Researcher: The surface this minibinder covers is a short helix, the loop leading into it and the end of the target's chain. The target is the energy transducer TonB from Rhodanobacteraceae, possibly just one domain of it.

Target sequence: MSVAATPTPPAPPAAPVDIAPSQDISYNNRQPPRYPISAVRQHQQGTVYLLVLVSPDGSVQDVKVDQSSGYRDLDRAAIEAARKWKFNPGSQDGKPVGGWVKVPVQFKLSDLGF

Starting binder: SSLARKLFRLFLDLLTFDPDGDDAEDMERQMERVYREIQANSDDPRAREFFRQIRAFFFALADNEDEEIDEDLDDEMQDLLTELRRVAREEQ

Modeller: All the structures and outcomes here are computed rather than measured, and real binding may differ.

Researcher: The first trial mutates the binder with L12V/Q78T. Would it bind weaker than the start, or stronger?

Modeller: Weaker, the prediction says. Binder L12 rests against target G113 and F114, while binder Q78 hydrogen-bonds to target R34 and lies along Y35 to I37. The variant cannot be placed reliably. Shorter side chains may leave gaps, but neither mutation can be singled out.

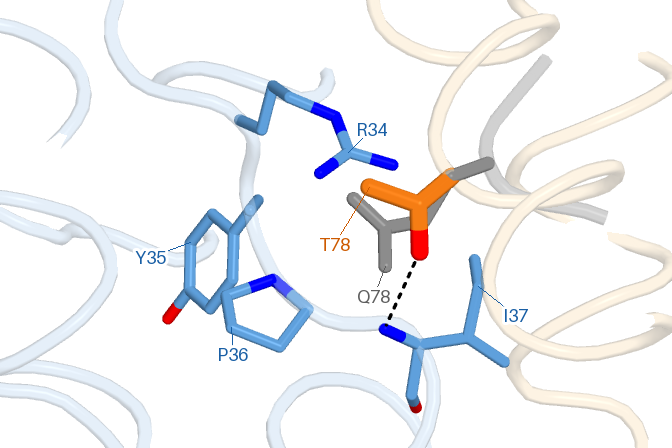
Q78T beside target R34, Y35, P36 and I37, with the old side chain gray, the new one orange and the target blue. Each close-up shows one of several predicted models, with close polar atoms joined by dashes; some don't hold up in repeat predictions, and the text doesn't count them.

Researcher: Is binding enhanced by T16M/D74I?

Modeller: No, predicted binding is greatly diminished. Binder T16 touches target F114, and binder D74 hydrogen-bonds to target S38 and the backbone of I37 and S38. No dependable complex emerges, plausibly in part because isoleucine's side chain cannot make those bonds.

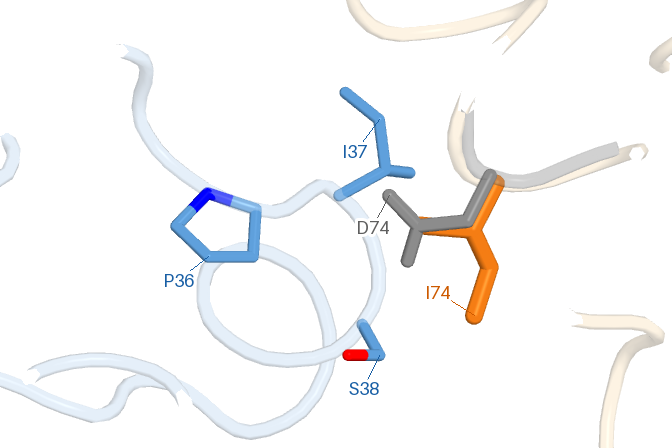
D74I, overlaid on the earlier pose, near target P36, I37 and S38.

Researcher: Would the binder bind better or worse after D79R/L81Q?

Modeller: Far worse, as modelled, and its placement is uncertain. Binder D79 forms a salt bridge with target R34, and binder L81 meets target L112. Arginine could repel R34, while glutamine puts a polar group into a greasy contact.

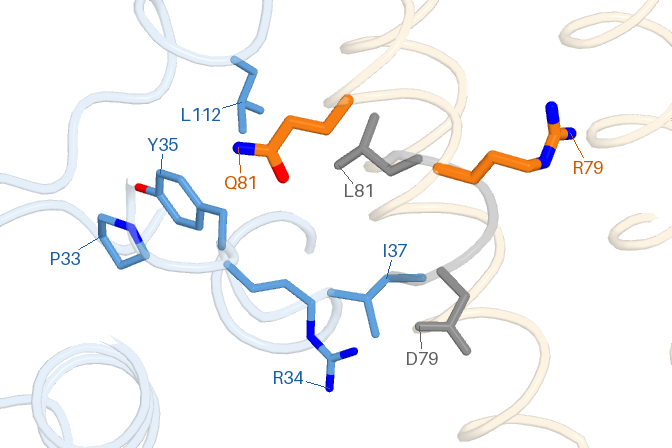
L81Q and D79R with target R34, Y35, I37 and L112.

Researcher: Which direction does binding move with D74I/Q78E?

Modeller: Downward in the prediction, so the start remains the running best. Glutamate might seem suited to target R34, but no trustworthy arrangement shows such a pairing. Losing binder D74's hydrogen bonds is again a possible cost.

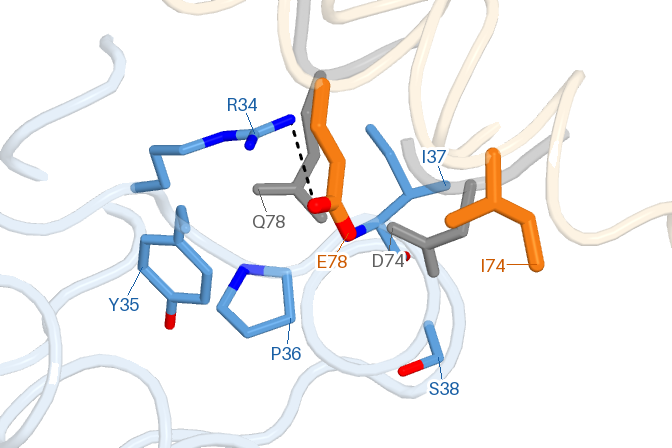
Q78E and D74I along target R34 to S38.

Researcher: Would L14I/E67G/A88Y bind weaker than the running best, or stronger?

Modeller: Stronger, by prediction, and it becomes the running best. Binder E67, in a loop, has no steady contact, whereas G67 makes a backbone hydrogen bond with target R41. Nearby, binder I69 gains contact with target I37. Glycine's flexibility may let the loop settle, though its share is not isolated. Binder position 14 only grazes R41 before and after, and 88 makes no lasting contact.

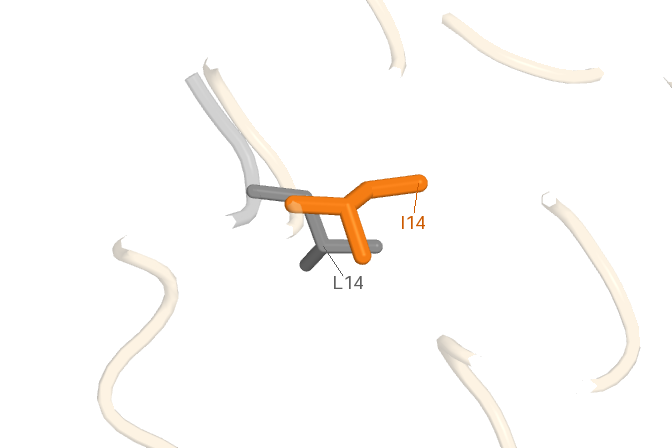
L14I, with no target residue close enough to be drawn.

Researcher: Does L12F/L15Y/D74V enhance binding?

Modeller: No, it is expected to fall sharply, with no reliable bound structure. Binder L12 and L15 cover target I37, G113 and F114 between them. Aromatic rings may crowd that patch, and valine cannot replace binder D74's hydrogen bonds.

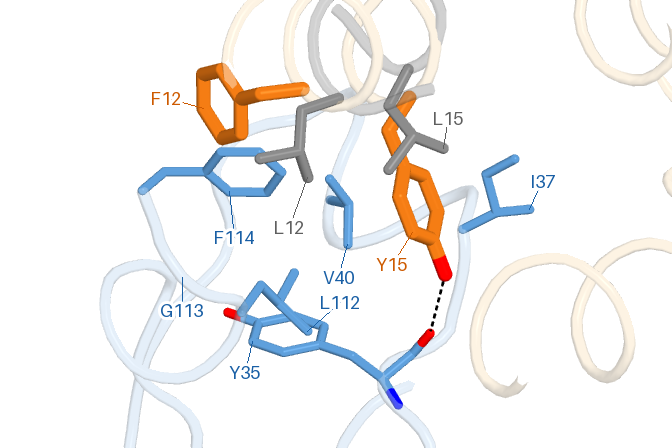
L15Y and L12F among target I37, V40, L112, G113 and F114.

Researcher: Is binding better or worse after F8M/N41L/Q78T?

Modeller: Better, as computed, and all three carry forward. Binder Q78 lies along target R34 to I37; T78 keeps R34 and P36 and hydrogen-bonds to the I37 backbone, which may suit its short hydroxyl-bearing side chain. Binder position 8 still just brushes target L112, and binder 41 stays off the interface. Contacts shift elsewhere: binder F57 gains target I37, while binder F17 and L61 lose target R41. Q78T also appears in the weaker first trial, so its company seems to matter.

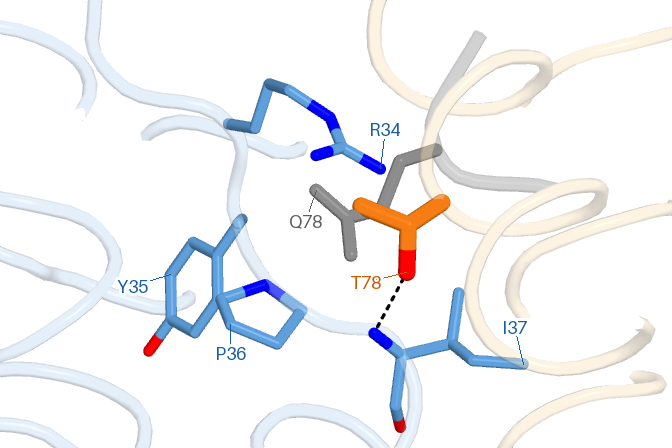
Q78T next to target R34, Y35, P36 and I37.

Researcher: Which way does binding move with T16Q/T82D?

Modeller: Upward in the prediction, giving a new running best. Binder Q16 keeps threonine's contact with target F114, adds H43, and hydrogen-bonds to both H43 and the V40 backbone. The longer side chain seems to reach partners threonine cannot. Binder 82 lies against target R34 either way, where a negative charge may also help.

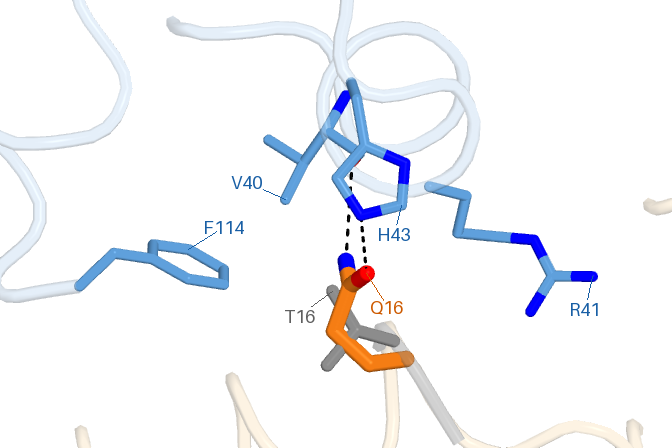
T16Q with target V40, R41, H43 and F114.

Researcher: Would R85K/R89Q bind weaker or stronger?

Modeller: Much weaker, by prediction. Binder R85 hydrogen-bonds to the target's P33 backbone and leans on L112, while lysine hardly reaches either. Binder R89 rests on target P32, a contact glutamine loses. Arginine's length and broad tip may matter here beyond its charge.

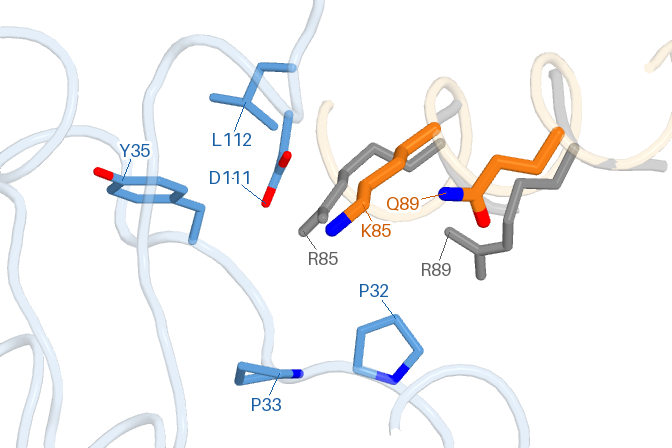
R85K and R89Q near target P32, P33 and L112.

Researcher: Is binding enhanced by M8I/Q16W?

Modeller: Yes, predicted binding is enhanced, and this becomes the running best. Binder W16 retains the hydrogen bonds to target V40 and H43, and spreads against V40, R41, H43 and L109. Its large ring plausibly adds buried surface while still allowing polar contacts. It leaves target F114, which binder I8 and R5 now touch; M8 only skims target L112. Either mutation could contribute.

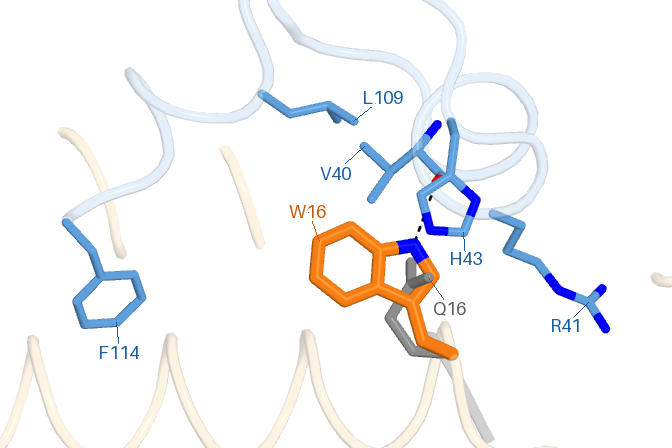
Q16W among target V40, R41, H43, L109 and F114.

Researcher: Would it bind better or worse after R9H/D74Y?

Modeller: Far worse, as modelled, with no convincing placement. Binder R9 lies on target F114, which histidine may not reach. Binder D74 by now only grazes target I37 and S38, so lost hydrogen bonds are a poor explanation, and the contacts leave the size of the drop unexplained.

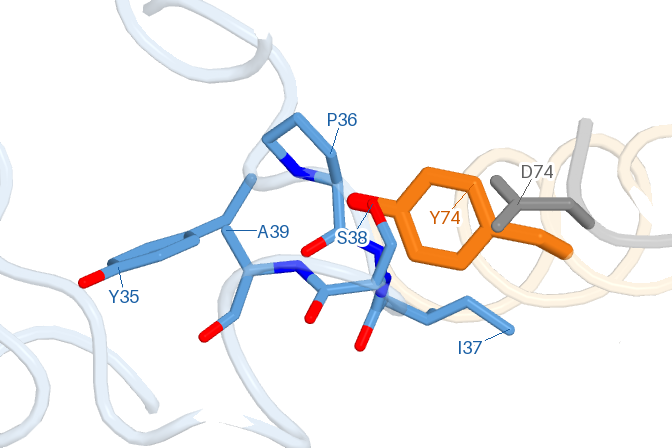
D74Y, overlaid on the earlier pose, beside target Y35 to A39.

Researcher: Where does binding go with R9W/L61M/L81E?

Modeller: Steeply downward in the prediction, leaving the complex uncertain. Besides altering binder R9's contact with target F114, this puts a charge at binder 81, on the fringe of target Y35, I37, V40 and L112. Those nonpolar surroundings probably suit glutamate badly. Binder L61 has little contact to lose.

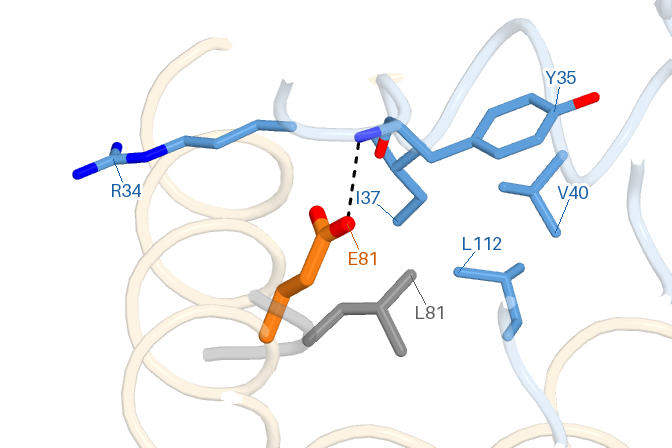
L81E near target Y35, I37, V40 and L112.

Researcher: Would W16H/L81W bind weaker or stronger?

Modeller: Much weaker, as computed. Binder H16 keeps only a faint touch on target H43, losing tryptophan's hydrogen bonds and broad packing. Binder W81 makes firmer contact than leucine, against target I37 and F114, but added contact in one place need not improve the whole interface.

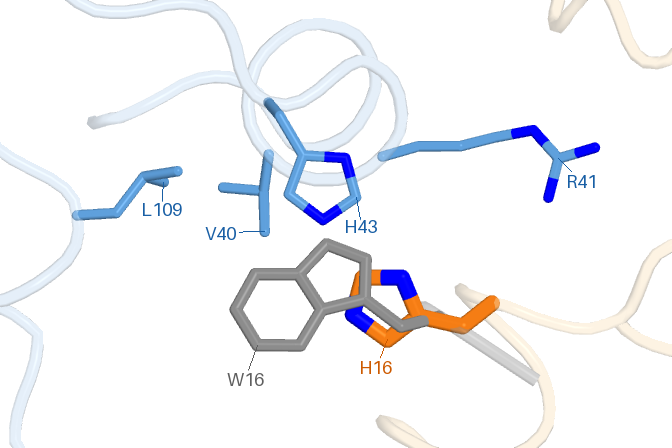
W16H with target V40, R41, H43 and L109.

Researcher: Does L15N/D74N/R85K enhance binding?

Modeller: No, it is predicted to be greatly diminished, without a credible bound arrangement. Binder L15 covers target I37, V40 and R41, a job polar asparagine probably does poorly. The milder-looking mutations, near target S38 and L112, cannot be judged separately.

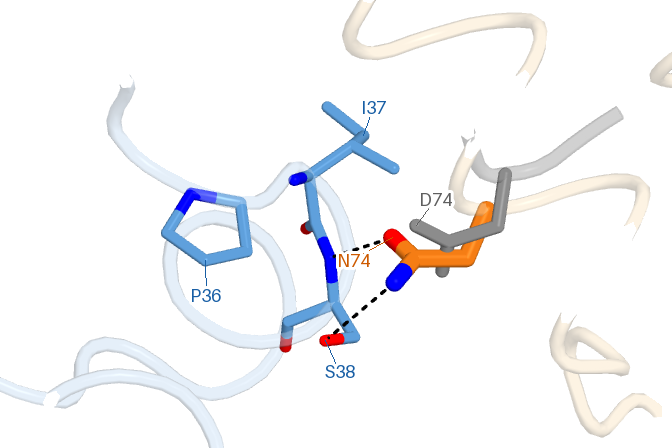
D74N beside target P36, I37 and S38.

Researcher: Better or worse after F57M/D82G/R89D?

Modeller: Far worse, by prediction. Binder F57, D82 and R89 touch target I37, R34 and P32 respectively, and none of their replacements holds a steady contact, perhaps because each is smaller. Binder D75 also loses a salt bridge with target R34.

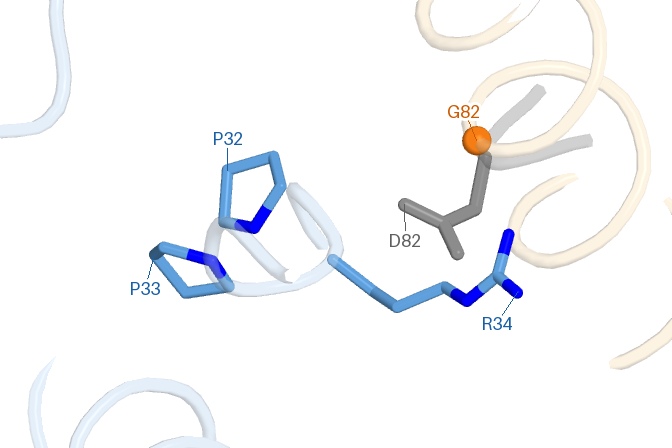
D82G near target P32, P33 and R34.

Researcher: Which direction does binding take with R9M/W16L/D79Y?

Modeller: Sharply downward, as modelled, and the new contacts cannot be trusted. Leucine lacks the broad ring that binder W16 lays beside target H43, and tyrosine cannot keep binder D79's salt bridge with target R34. Both are plausible costs, as is disturbing binder R9 on target F114.

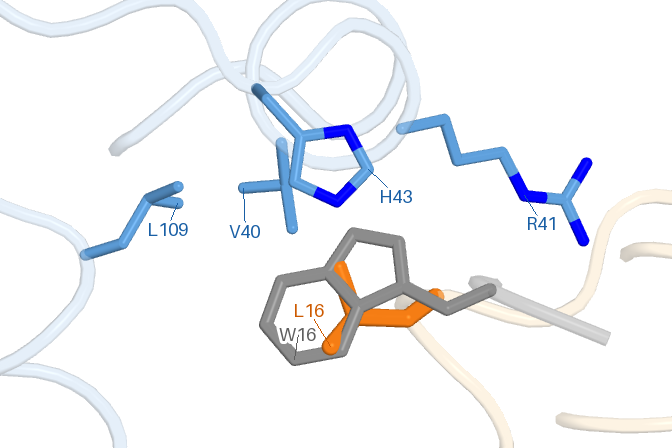
W16L among target V40, R41, H43 and L109.

Researcher: Would I8E/F57M/T78E bind weaker or stronger?

Modeller: Much weaker is the prediction, with no settled position on the target. Binder I8 and F57 make nonpolar contacts with target F114 and I37. A charge beside F114 may be costly, and glutamate cannot donate a hydrogen bond or fit as compactly as binder T78 beside target P36 and I37.

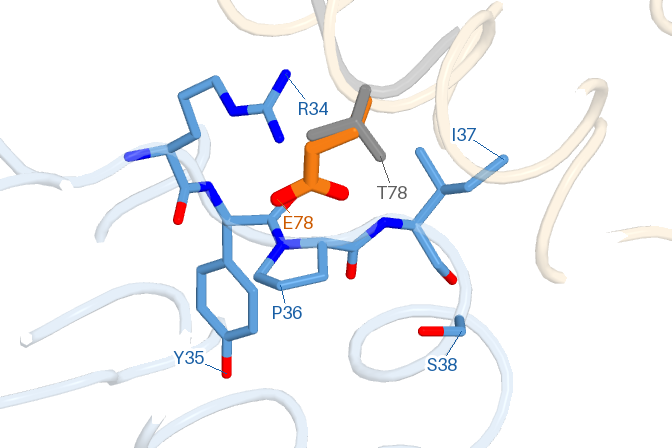
T78E, overlaid on the earlier pose, along target R34 to S38.

Researcher: Is binding enhanced by L12I/T78I/R85V?

Modeller: No, computed binding is greatly diminished. Binder I78 touches target I37 but loses threonine's hydrogen bond and its R34 and P36 contacts. Binder 12 moves from target L112 to F114, while binder 85 keeps L112. Binder W16 and D75 also lose their bonds to target H43 and R34, suggesting that new packing fails to repay lost polar contacts.

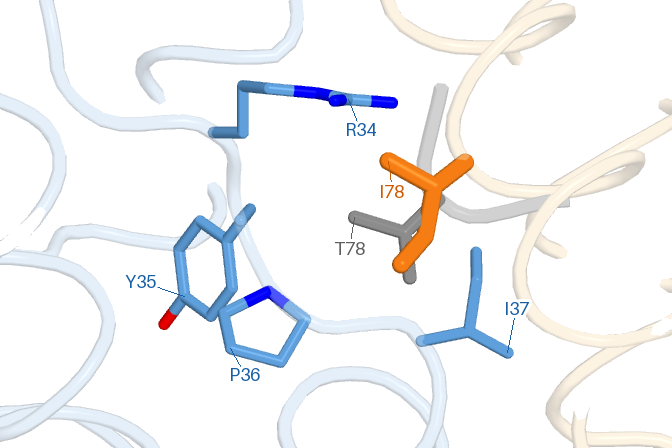
T78I with target R34, Y35, P36 and I37.

Researcher: Would it bind better or worse after W16K/D79R/R85Y?

Modeller: Far worse, as predicted. Binder K16 holds none of tryptophan's contacts, and binder R79 touches target R34 without aspartate's salt bridge. Binder Y85 adds a hydrogen bond to the target's L112 backbone, and binder D82 takes over from D75 in pairing with R34, but these apparently do not compensate.

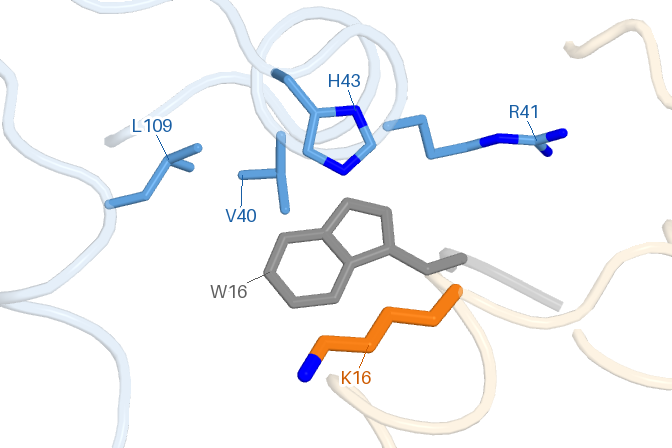
W16K near target V40, R41, H43 and L109.

Researcher: Which design is best overall?

Modeller: The one from the M8I/Q16W trial, predicted to bind far better than the start, with a confidently modelled interface. Relative to the start it carries F8I/L14I/T16W/N41L/E67G/Q78T/T82D/A88Y.

Final binder: SSLARKLIRLFLDILWFDPDGDDAEDMERQMERVYREIQALSDDPRAREFFRQIRAFFFALADNEDGEIDEDLDDEMTDLLDELRRVYREEQ

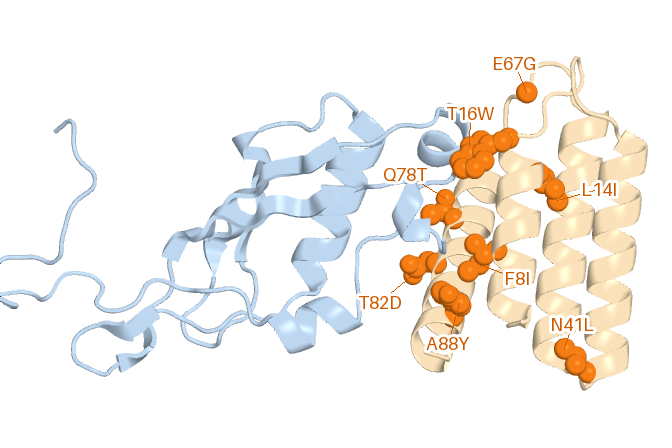
The whole final complex, with the target pale blue, the binder pale orange and side chains that differ from the start as orange spheres.

Researcher: What does this target want from a binder?

Modeller: Every trial combines mutations, so single-position preferences are inferences. The predictions favor nonpolar cover for target I37, from binder L15, F57 and M77. They also favor aliphatic groups and long arginines against target L112 and F114, from binder R5, I8, R9, L12 and R85, with binder R89 reaching target P32.

At binder 16 they favor tryptophan, which both packs and hydrogen-bonds around target V40 and H43. At binder 78 they favor compact, polar threonine against the target's I37 backbone, and at binder 67 a glycine bonding to target R41. Target R34 is best met by acids, here binder D75, D79 and D82.

They argue against a positive charge facing R34, polar replacements at binder 8, 15 or 81, and shortening the arginines at 85 and 89. Every variant replacing binder D74 or L81 also fares worse, although both end up with only slight contact, so a lightly touching residue should not be assumed free to change.